# An antibody Fv against a DUF5615 protein

The target was a DUF5615 domain-containing protein from Actinomycetes, possibly one domain of a longer chain. The site spanned helices, neighbouring loops and a little strand.

Target sequence: MKLLLDEMYPSTLSAALKAAGIDATAVGALGLTARSDAEVFATAVAGDHALLTENVADFTRLAAEWIANGNHHPGLLIALSSRFSRRPSGIKPLAAAVKAVVHQQLDDRVVYLRRAV

Starting Fv: VH: EVQLQESGPSLVKPSQTLSLTCSVTGDSVTNLSLSWIRKFPGNKLEYMGYINTIEIILYHPSLKSRISITRDTSKNQYYLQLNSVTTEDTATYYCASRGESVWGAGTTVTVSS VL: DIVLTQSPATLSVTPGDSVSLSCRASQSISFYVHWYQQKSHESPRLLIKYLYHLSSGIPSRFSGSGSGTDFTLSINSVETEDFGMYFCQQSDKFPSTFGGGTKLEIK

Predicted complex (target, then binder):
Amino acid sequence: MKLLLDEMYPSTLSAALKAAGIDATAVGALGLTARSDAEVFATAVAGDHALLTENVADFTRLAAEWIANGNHHPGLLIALSSRFSRRPSGIKPLAAAVKAVVHQQLDDRVVYLRRAV
Amino acid sequence: EVQLQESGPSLVKPSQTLSLTCSVTGDSVTNLSLSWIRKFPGNKLEYMGYINTIEIILYHPSLKSRISITRDTSKNQYYLQLNSVTTEDTATYYCASRGESVWGAGTTVTVSS
Amino acid sequence: DIVLTQSPATLSVTPGDSVSLSCRASQSISFYVHWYQQKSHESPRLLIKYLYHLSSGIPSRFSGSGSGTDFTLSINSVETEDFGMYFCQQSDKFPSTFGGGTKLEIK
Repeated sequence: MKLLLDEMYPSTLSAALKAAGIDATAVGALGLTARSDAEVFATAVAGDHALLTENVADFTRLAAEWIANGNHHPGLLIALSSRFSRRPSGIKPLAAAVKAVVHQQLDDRVVYLRRAV
Repeated sequence: EVQLQESGPSLVKPSQTLSLTCSVTGDSVTNLSLSWIRKFPGNKLEYMGYINTIEIILYHPSLKSRISITRDTSKNQYYLQLNSVTTEDTATYYCASRGESVWGAGTTVTVSS
Repeated sequence: DIVLTQSPATLSVTPGDSVSLSCRASQSISFYVHWYQQKSHESPRLLIKYLYHLSSGIPSRFSGSGSGTDFTLSINSVETEDFGMYFCQQSDKFPSTFGGGTKLEIK
């Protein structure tokens, strides 16, 4: 699975995911800083990346419109800010939650990540 | 690597049903979406419809009354059925997957008496 | 349906020339434009997805640009293997539609 990290995520998350064997790329590394959410989503799709974000409203709307117009996406992973912190202490729990779903069929799906027990 | 191959009749009579198969290797149809696209004489391309990984299906509005797109997970195949064909359905038919980055070789179908 | 108009219908060039192929949409399609090459007796080949994203294995001499309703495929220094048909496609509103094509041929 290839994963695109929305711009709010720190490089330490990218490093933690790579250490867990997940091919993760940040939006900034692709030169997408200051691009619209729709452009970020299209970039994820064009590169065969699932997208990780905490922006529920915008990206779930985009994903629904994407499907309704006959477009495919590799998956949308939602990490609610009420469940996952972007501070250093939150990095390992978030990486673990992503790892828990990497083997699932994510194409055309929206997945809300859950804290590991 | 995903590969697609169309198969079916090269000649169909008017009013009959055109049935095509898209055979998939390199991945399961449960992990893919598939588009059917045809090219008319004169280089006009038409997006006929698609089926996604969770079996959401969209059909071109002009074809909706006579088109069917299905899949069979045990055979790892997709199917196109087009009812009540006319000479205007003469075209090369393609299946395409992975956001149209992967295409079959195409199959030419002539509708003639 | 959104109509895509490609121009010119035919473009005759010498290898080494740089060229631009036009695609105009009947309404705004934002960045939901894609470009394909099709050579004689071959399947279409995706060149560019979503305005400017180069498909895997496509040479960097190909690029896409534009906005709203006016889009361009650029080929910097045309090579002999580049001759053939070029199509634009929109996926902003279903049904997805294609332009009529531009034939790129040797002068």

All structures were modelled, and every gain, loss or unchanged result was estimated by computation rather than measured. Binder residues are labelled VH or VL, and unlabelled residues belong to the target. Numbering is sequential along each chain. Each variant was made from the best design so far and compared with it.

## Around N69 and G70

The first swap, VH Y50N, replaced a tyrosine that rested against G70. It brought a predicted gain and was kept. The asparagine hydrogen-bonded to H72 and the G70 backbone, suggesting that a small polar side chain suited this loop better than a ring.

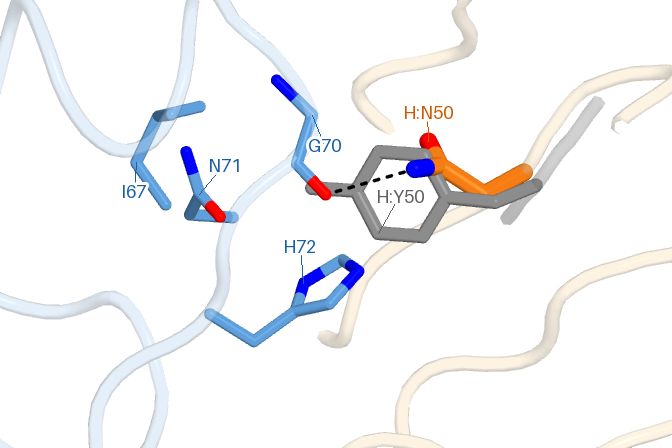
VH Y50N beside G70, N71 and H72, with the old side chain gray, the new one orange and target residues blue. The close-ups each come from a single predicted structure, whose polar contacts are dashed; the description keeps to bonds found in a majority of the models.

VL D92Q/F94S changed an aspartate that grazed N69 and a phenylalanine packed against it. The pair gave a predicted loss and was dropped. Both new residues made backbone hydrogen bonds to N69, and VH L58 gained contact there, but VH N50 lost its bond to G70. The new bonds may not have compensated for the missing ring.

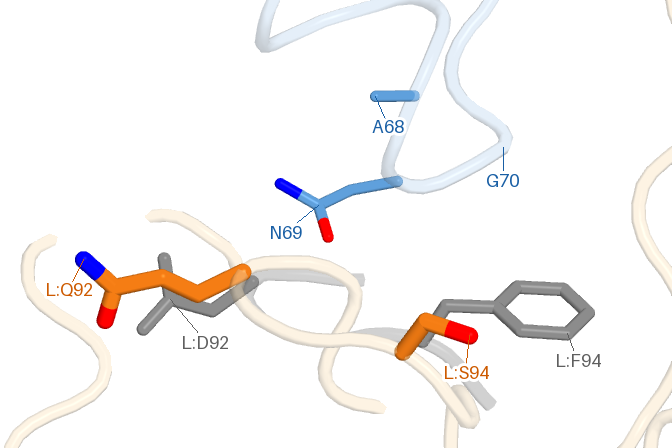
VL D92Q/F94S near A68, N69 and G70.

## The helical face and D48

VH R98G with VL F31W altered an arginine salt-bridged to D48 and a phenylalanine lying across A38, E39 and A42. A large predicted loss ruled the variant out. Glycine made no lasting contact, tryptophan reached only A38 and E39, and VH N50 again lost its G70 bond. Either swap could have been responsible.

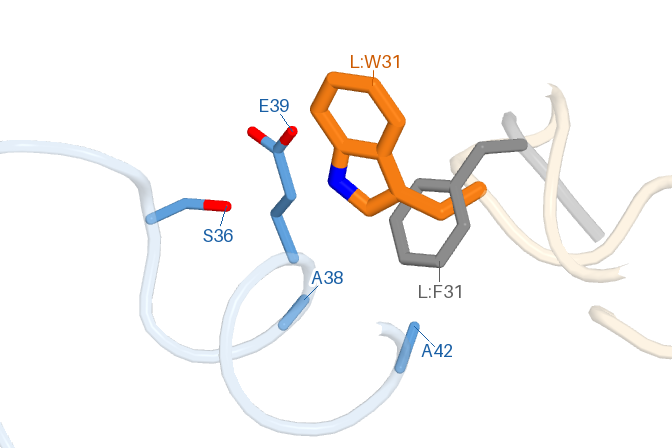
VL F31W with A38, E39 and A42.

VL Y32F removed the hydroxyl from a tyrosine packed against W66. The prediction was essentially unchanged, so tyrosine stayed. Phenylalanine preserved the packing, and VL Y50 gained a hydrogen bond to W66. The ring therefore seemed to matter more than its hydroxyl.

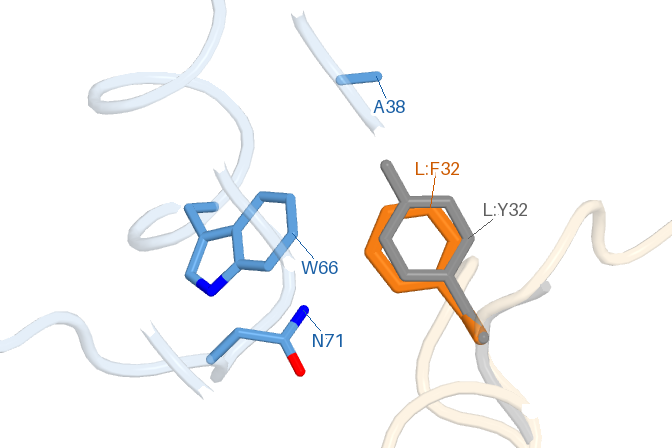
VL Y32F beside W66, with A38 and N71.

VH N52S/R98N replaced the asparagine touching D108 and the arginine paired with D48. This variant came out level and was not adopted. Serine only skimmed D108, while the new asparagine settled against H72 and VH T53 added packing on D108. The salt bridge and the VH N50 bond to G70 both disappeared, so they were apparently dispensable here or offset by the new contacts.

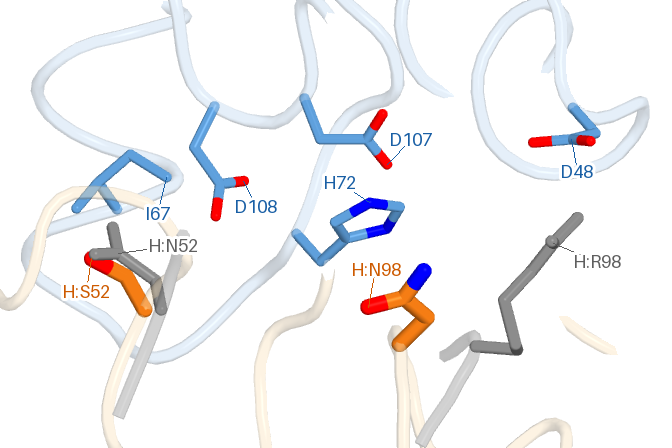
VH N52S/R98N with D48, H72 and D108.

## The Q105 to R109 stretch and H72

VH N50K/T53R/I54E changed three CDR-H2 residues: the asparagine bonded to G70 and H72, the threonine bonded to D107 and D108, and the isoleucine against R109. The result was a predicted loss, and none was retained. Lysine still bonded to G70. Arginine reached the Q105 and D107 backbones but sat near the similarly charged R109, and glutamate found no stable partner. Charge repulsion and lost nonpolar packing were both plausible causes.

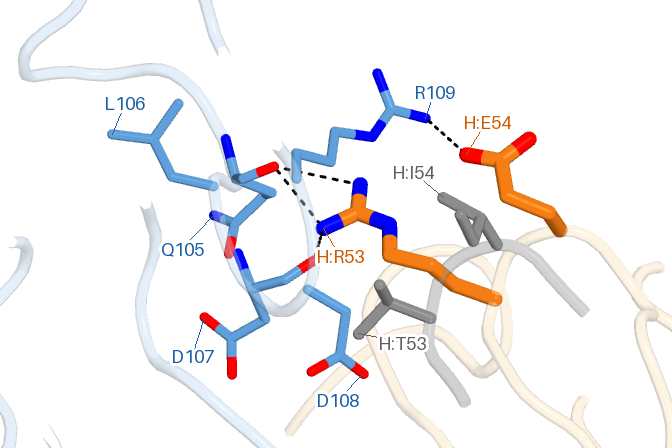
VH T53R/I54E along Q105, D107, D108 and R109.

In VH N31A/I54L, the outgoing asparagine had touched Q105 and the isoleucine R109. A predicted gain made this the best design so far. Alanine only brushed Q105 and D107, whereas leucine covered both D108 and R109. Leucine's different branching may have fitted the carbon portions of those side chains better, although neither swap was tried alone.

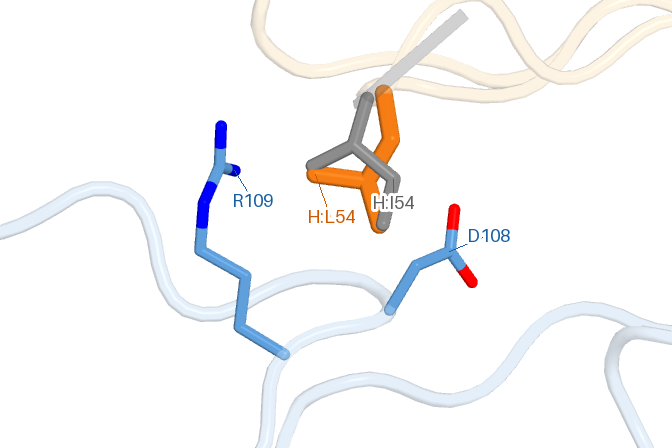
VH I54L beside D108 and R109.

VH G99S added a side chain where glycine had made no consistent target contact. Neither a gain nor a loss was predicted, and glycine remained. Serine just reached H72, probably too lightly to matter.

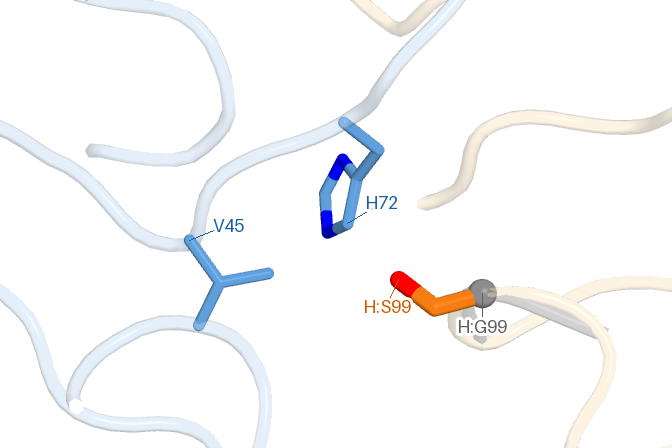
VH G99S near V45 and H72.

## The CDR-L3 and CDR-H2 contacts

VL F94I exchanged the ring against N69 for a branched aliphatic group. The predicted loss was large, and phenylalanine was retained. Isoleucine still packed against N69, so the contacts did not explain the result. A need for the flat ring, perhaps to support the binder's own loop, would also fit the earlier variant carrying serine here.

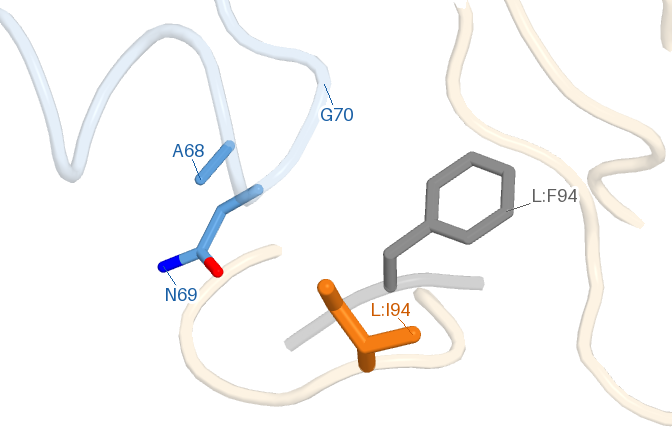
VL F94I with A68, N69 and G70.

VH N52V with VL F31N/D92Y replaced, respectively, a contact with D108, the ring across A38, E39 and A42, and an aspartate whose backbone bonded to N69. The variant was discarded after a large predicted loss. The Fv took a different pose, with valine against W66 and N69, tyrosine engaging H72 and D107, and the new asparagine lacking a regular contact. Removing the ring may have loosened the hold on the helix, but the rearrangement obscured individual effects.

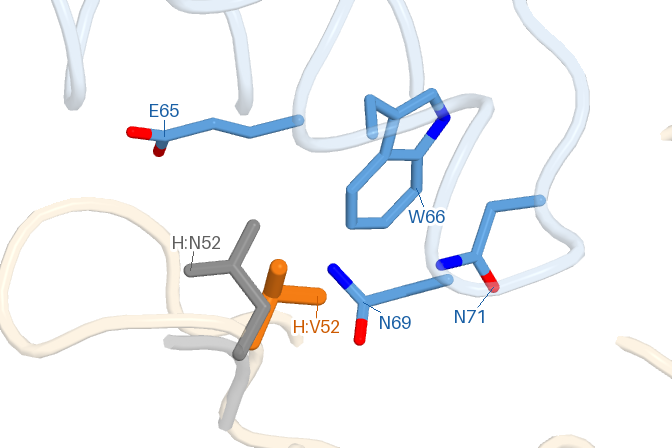
VH N52V near W66, N69 and N71, with the old binder laid onto the new pose.

VH N52S/I56R/R98E altered the residues contacting D108, I67 and D48, in that order. It produced a predicted loss and went no further. Arginine kept the I67 contact, serine grazed H72 and D108, and VH L54 came away from D108 and R109. Glutamate placed a negative charge beside D48. Because the same serine had been tolerated alongside an uncharged VH N98, repulsion was a reasonable suspect, though VH I56R could also have contributed.

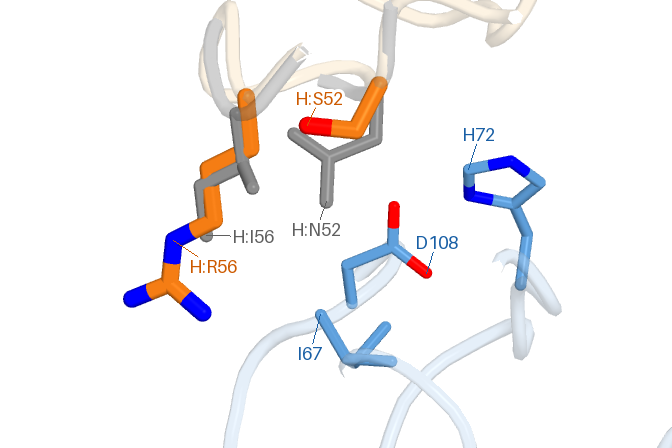
VH N52S/I56R with I67, H72 and D108.

VH T53Y with VL Y32F/D92K changed the threonine bonded to D107 and D108, the tyrosine against W66 and the aspartate bonded to N69. A predicted loss left the best design so far in place. The new tyrosine lay on D108 and R109 without threonine's hydrogen bonds, phenylalanine stayed on W66, and lysine scarcely reached N69. Since VL Y32F alone had been neutral, the other swaps were the likelier causes.

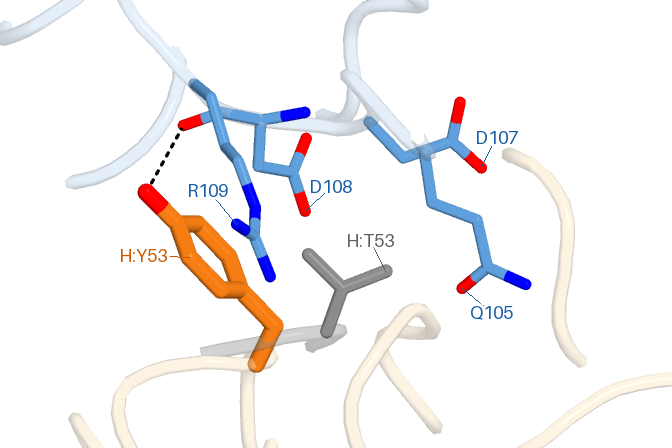
VH T53Y beside D107, D108 and R109.

VH T53S/L54F/L58I replaced that same threonine, the leucine covering D108 and R109, and a leucine lightly touching I67 through G70. These swaps also registered a predicted loss and were set aside. Serine kept the bonds involving backbone atoms but lost the side-chain bond to D108. Phenylalanine retained both packing partners, isoleucine met A68, and VL S91 lost a bond to N71. Weaker hydrogen bonding may have accounted for the decline.

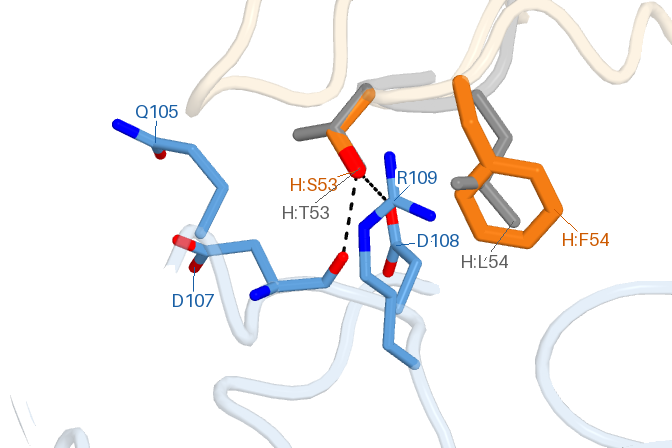
VH T53S/L54F with Q105, D107, D108 and R109.

## N71, H72 and the rim

VH T30R/S33P with VL S91N changed a threonine without a steady target contact, a serine at the edge of H72 and a serine hydrogen-bonded to N71. Together they yielded a predicted gain and were carried forward. Arginine only grazed Q105, proline packed against H72, and asparagine kept the N71 bonds while adding packing. Elsewhere, the VH A31 backbone bonded to Q105 and VL K49 met A46. A closer fit around N71 and H72 was a likely reason, but no single swap could be credited.

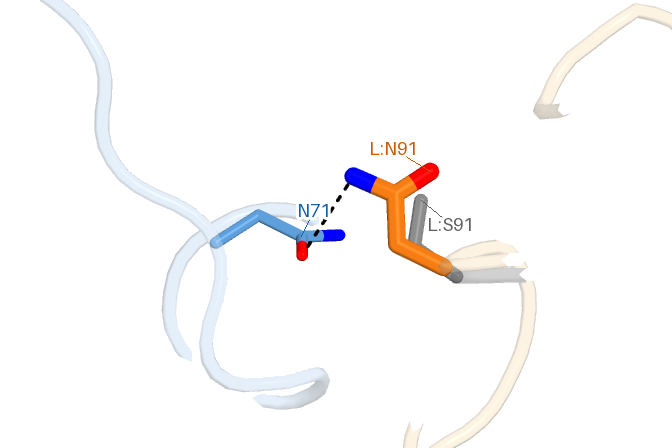
VL S91N beside N71.

VL Y52W enlarged a ring that had been making only glancing contact with R35 and E39. The prediction held about steady, and the swap was not kept. Tryptophan packed against E39, suggesting that extra surface at this edge offered little.

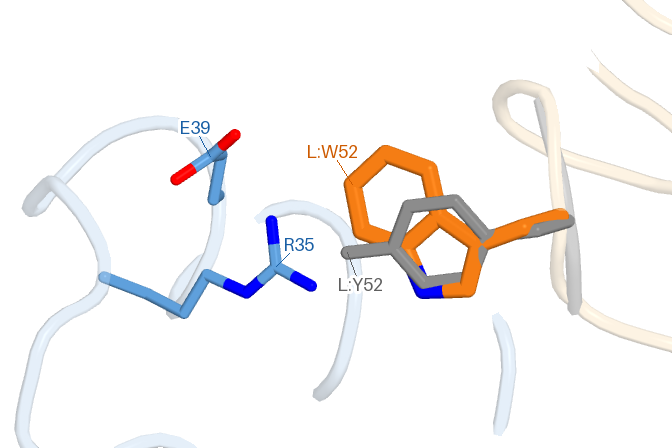
VL Y52W near R35 and E39.

## The whole interface

The best design overall carried VH T30R/N31A/S33P/Y50N/I54L and VL S91N. It showed a large predicted gain over the start, and its interface was modelled with confidence.

Final Fv: VH: EVQLQESGPSLVKPSQTLSLTCSVTGDSVRALPLSWIRKFPGNKLEYMGNINTLEIILYHPSLKSRISITRDTSKNQYYLQLNSVTTEDTATYYCASRGESVWGAGTTVTVSS VL: DIVLTQSPATLSVTPGDSVSLSCRASQSISFYVHWYQQKSHESPRLLIKYLYHLSSGIPSRFSGSGSGTDFTLSINSVETEDFGMYFCQQNDKFPSTFGGGTKLEIK

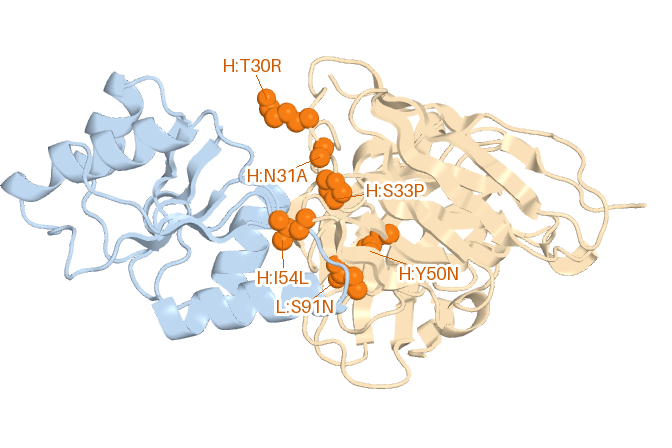
The final complex, with the target pale blue, the binder pale orange and side chains that differ from the start as orange spheres.

Around N69 to H72, the predictions favored compact residues that offered hydrogen bonds or close packing: asparagine at VH 50 and, as part of a combined change, proline at VH 33 and asparagine at VL 91. Along D107 to R109, they favored hydrogen-bonding threonine at VH 53 beside nonpolar leucine at VH 54. The modelled helical face was held mainly by the rings of VL F31, VL Y32, VL Y50 and VL H53, although the last two were never varied.

The clearest predicted preference was for phenylalanine at VL 94, where even isoleucine was costly. There was more latitude at VH 99 and VL 52, and VL 32 did not need its hydroxyl. On the weaker evidence of combined swaps, the predictions favored keeping VL F31 and VL D92, and avoiding an acid at VH 98 near D48, a bulky or positive residue at VH 53, and a charged one at VH 54.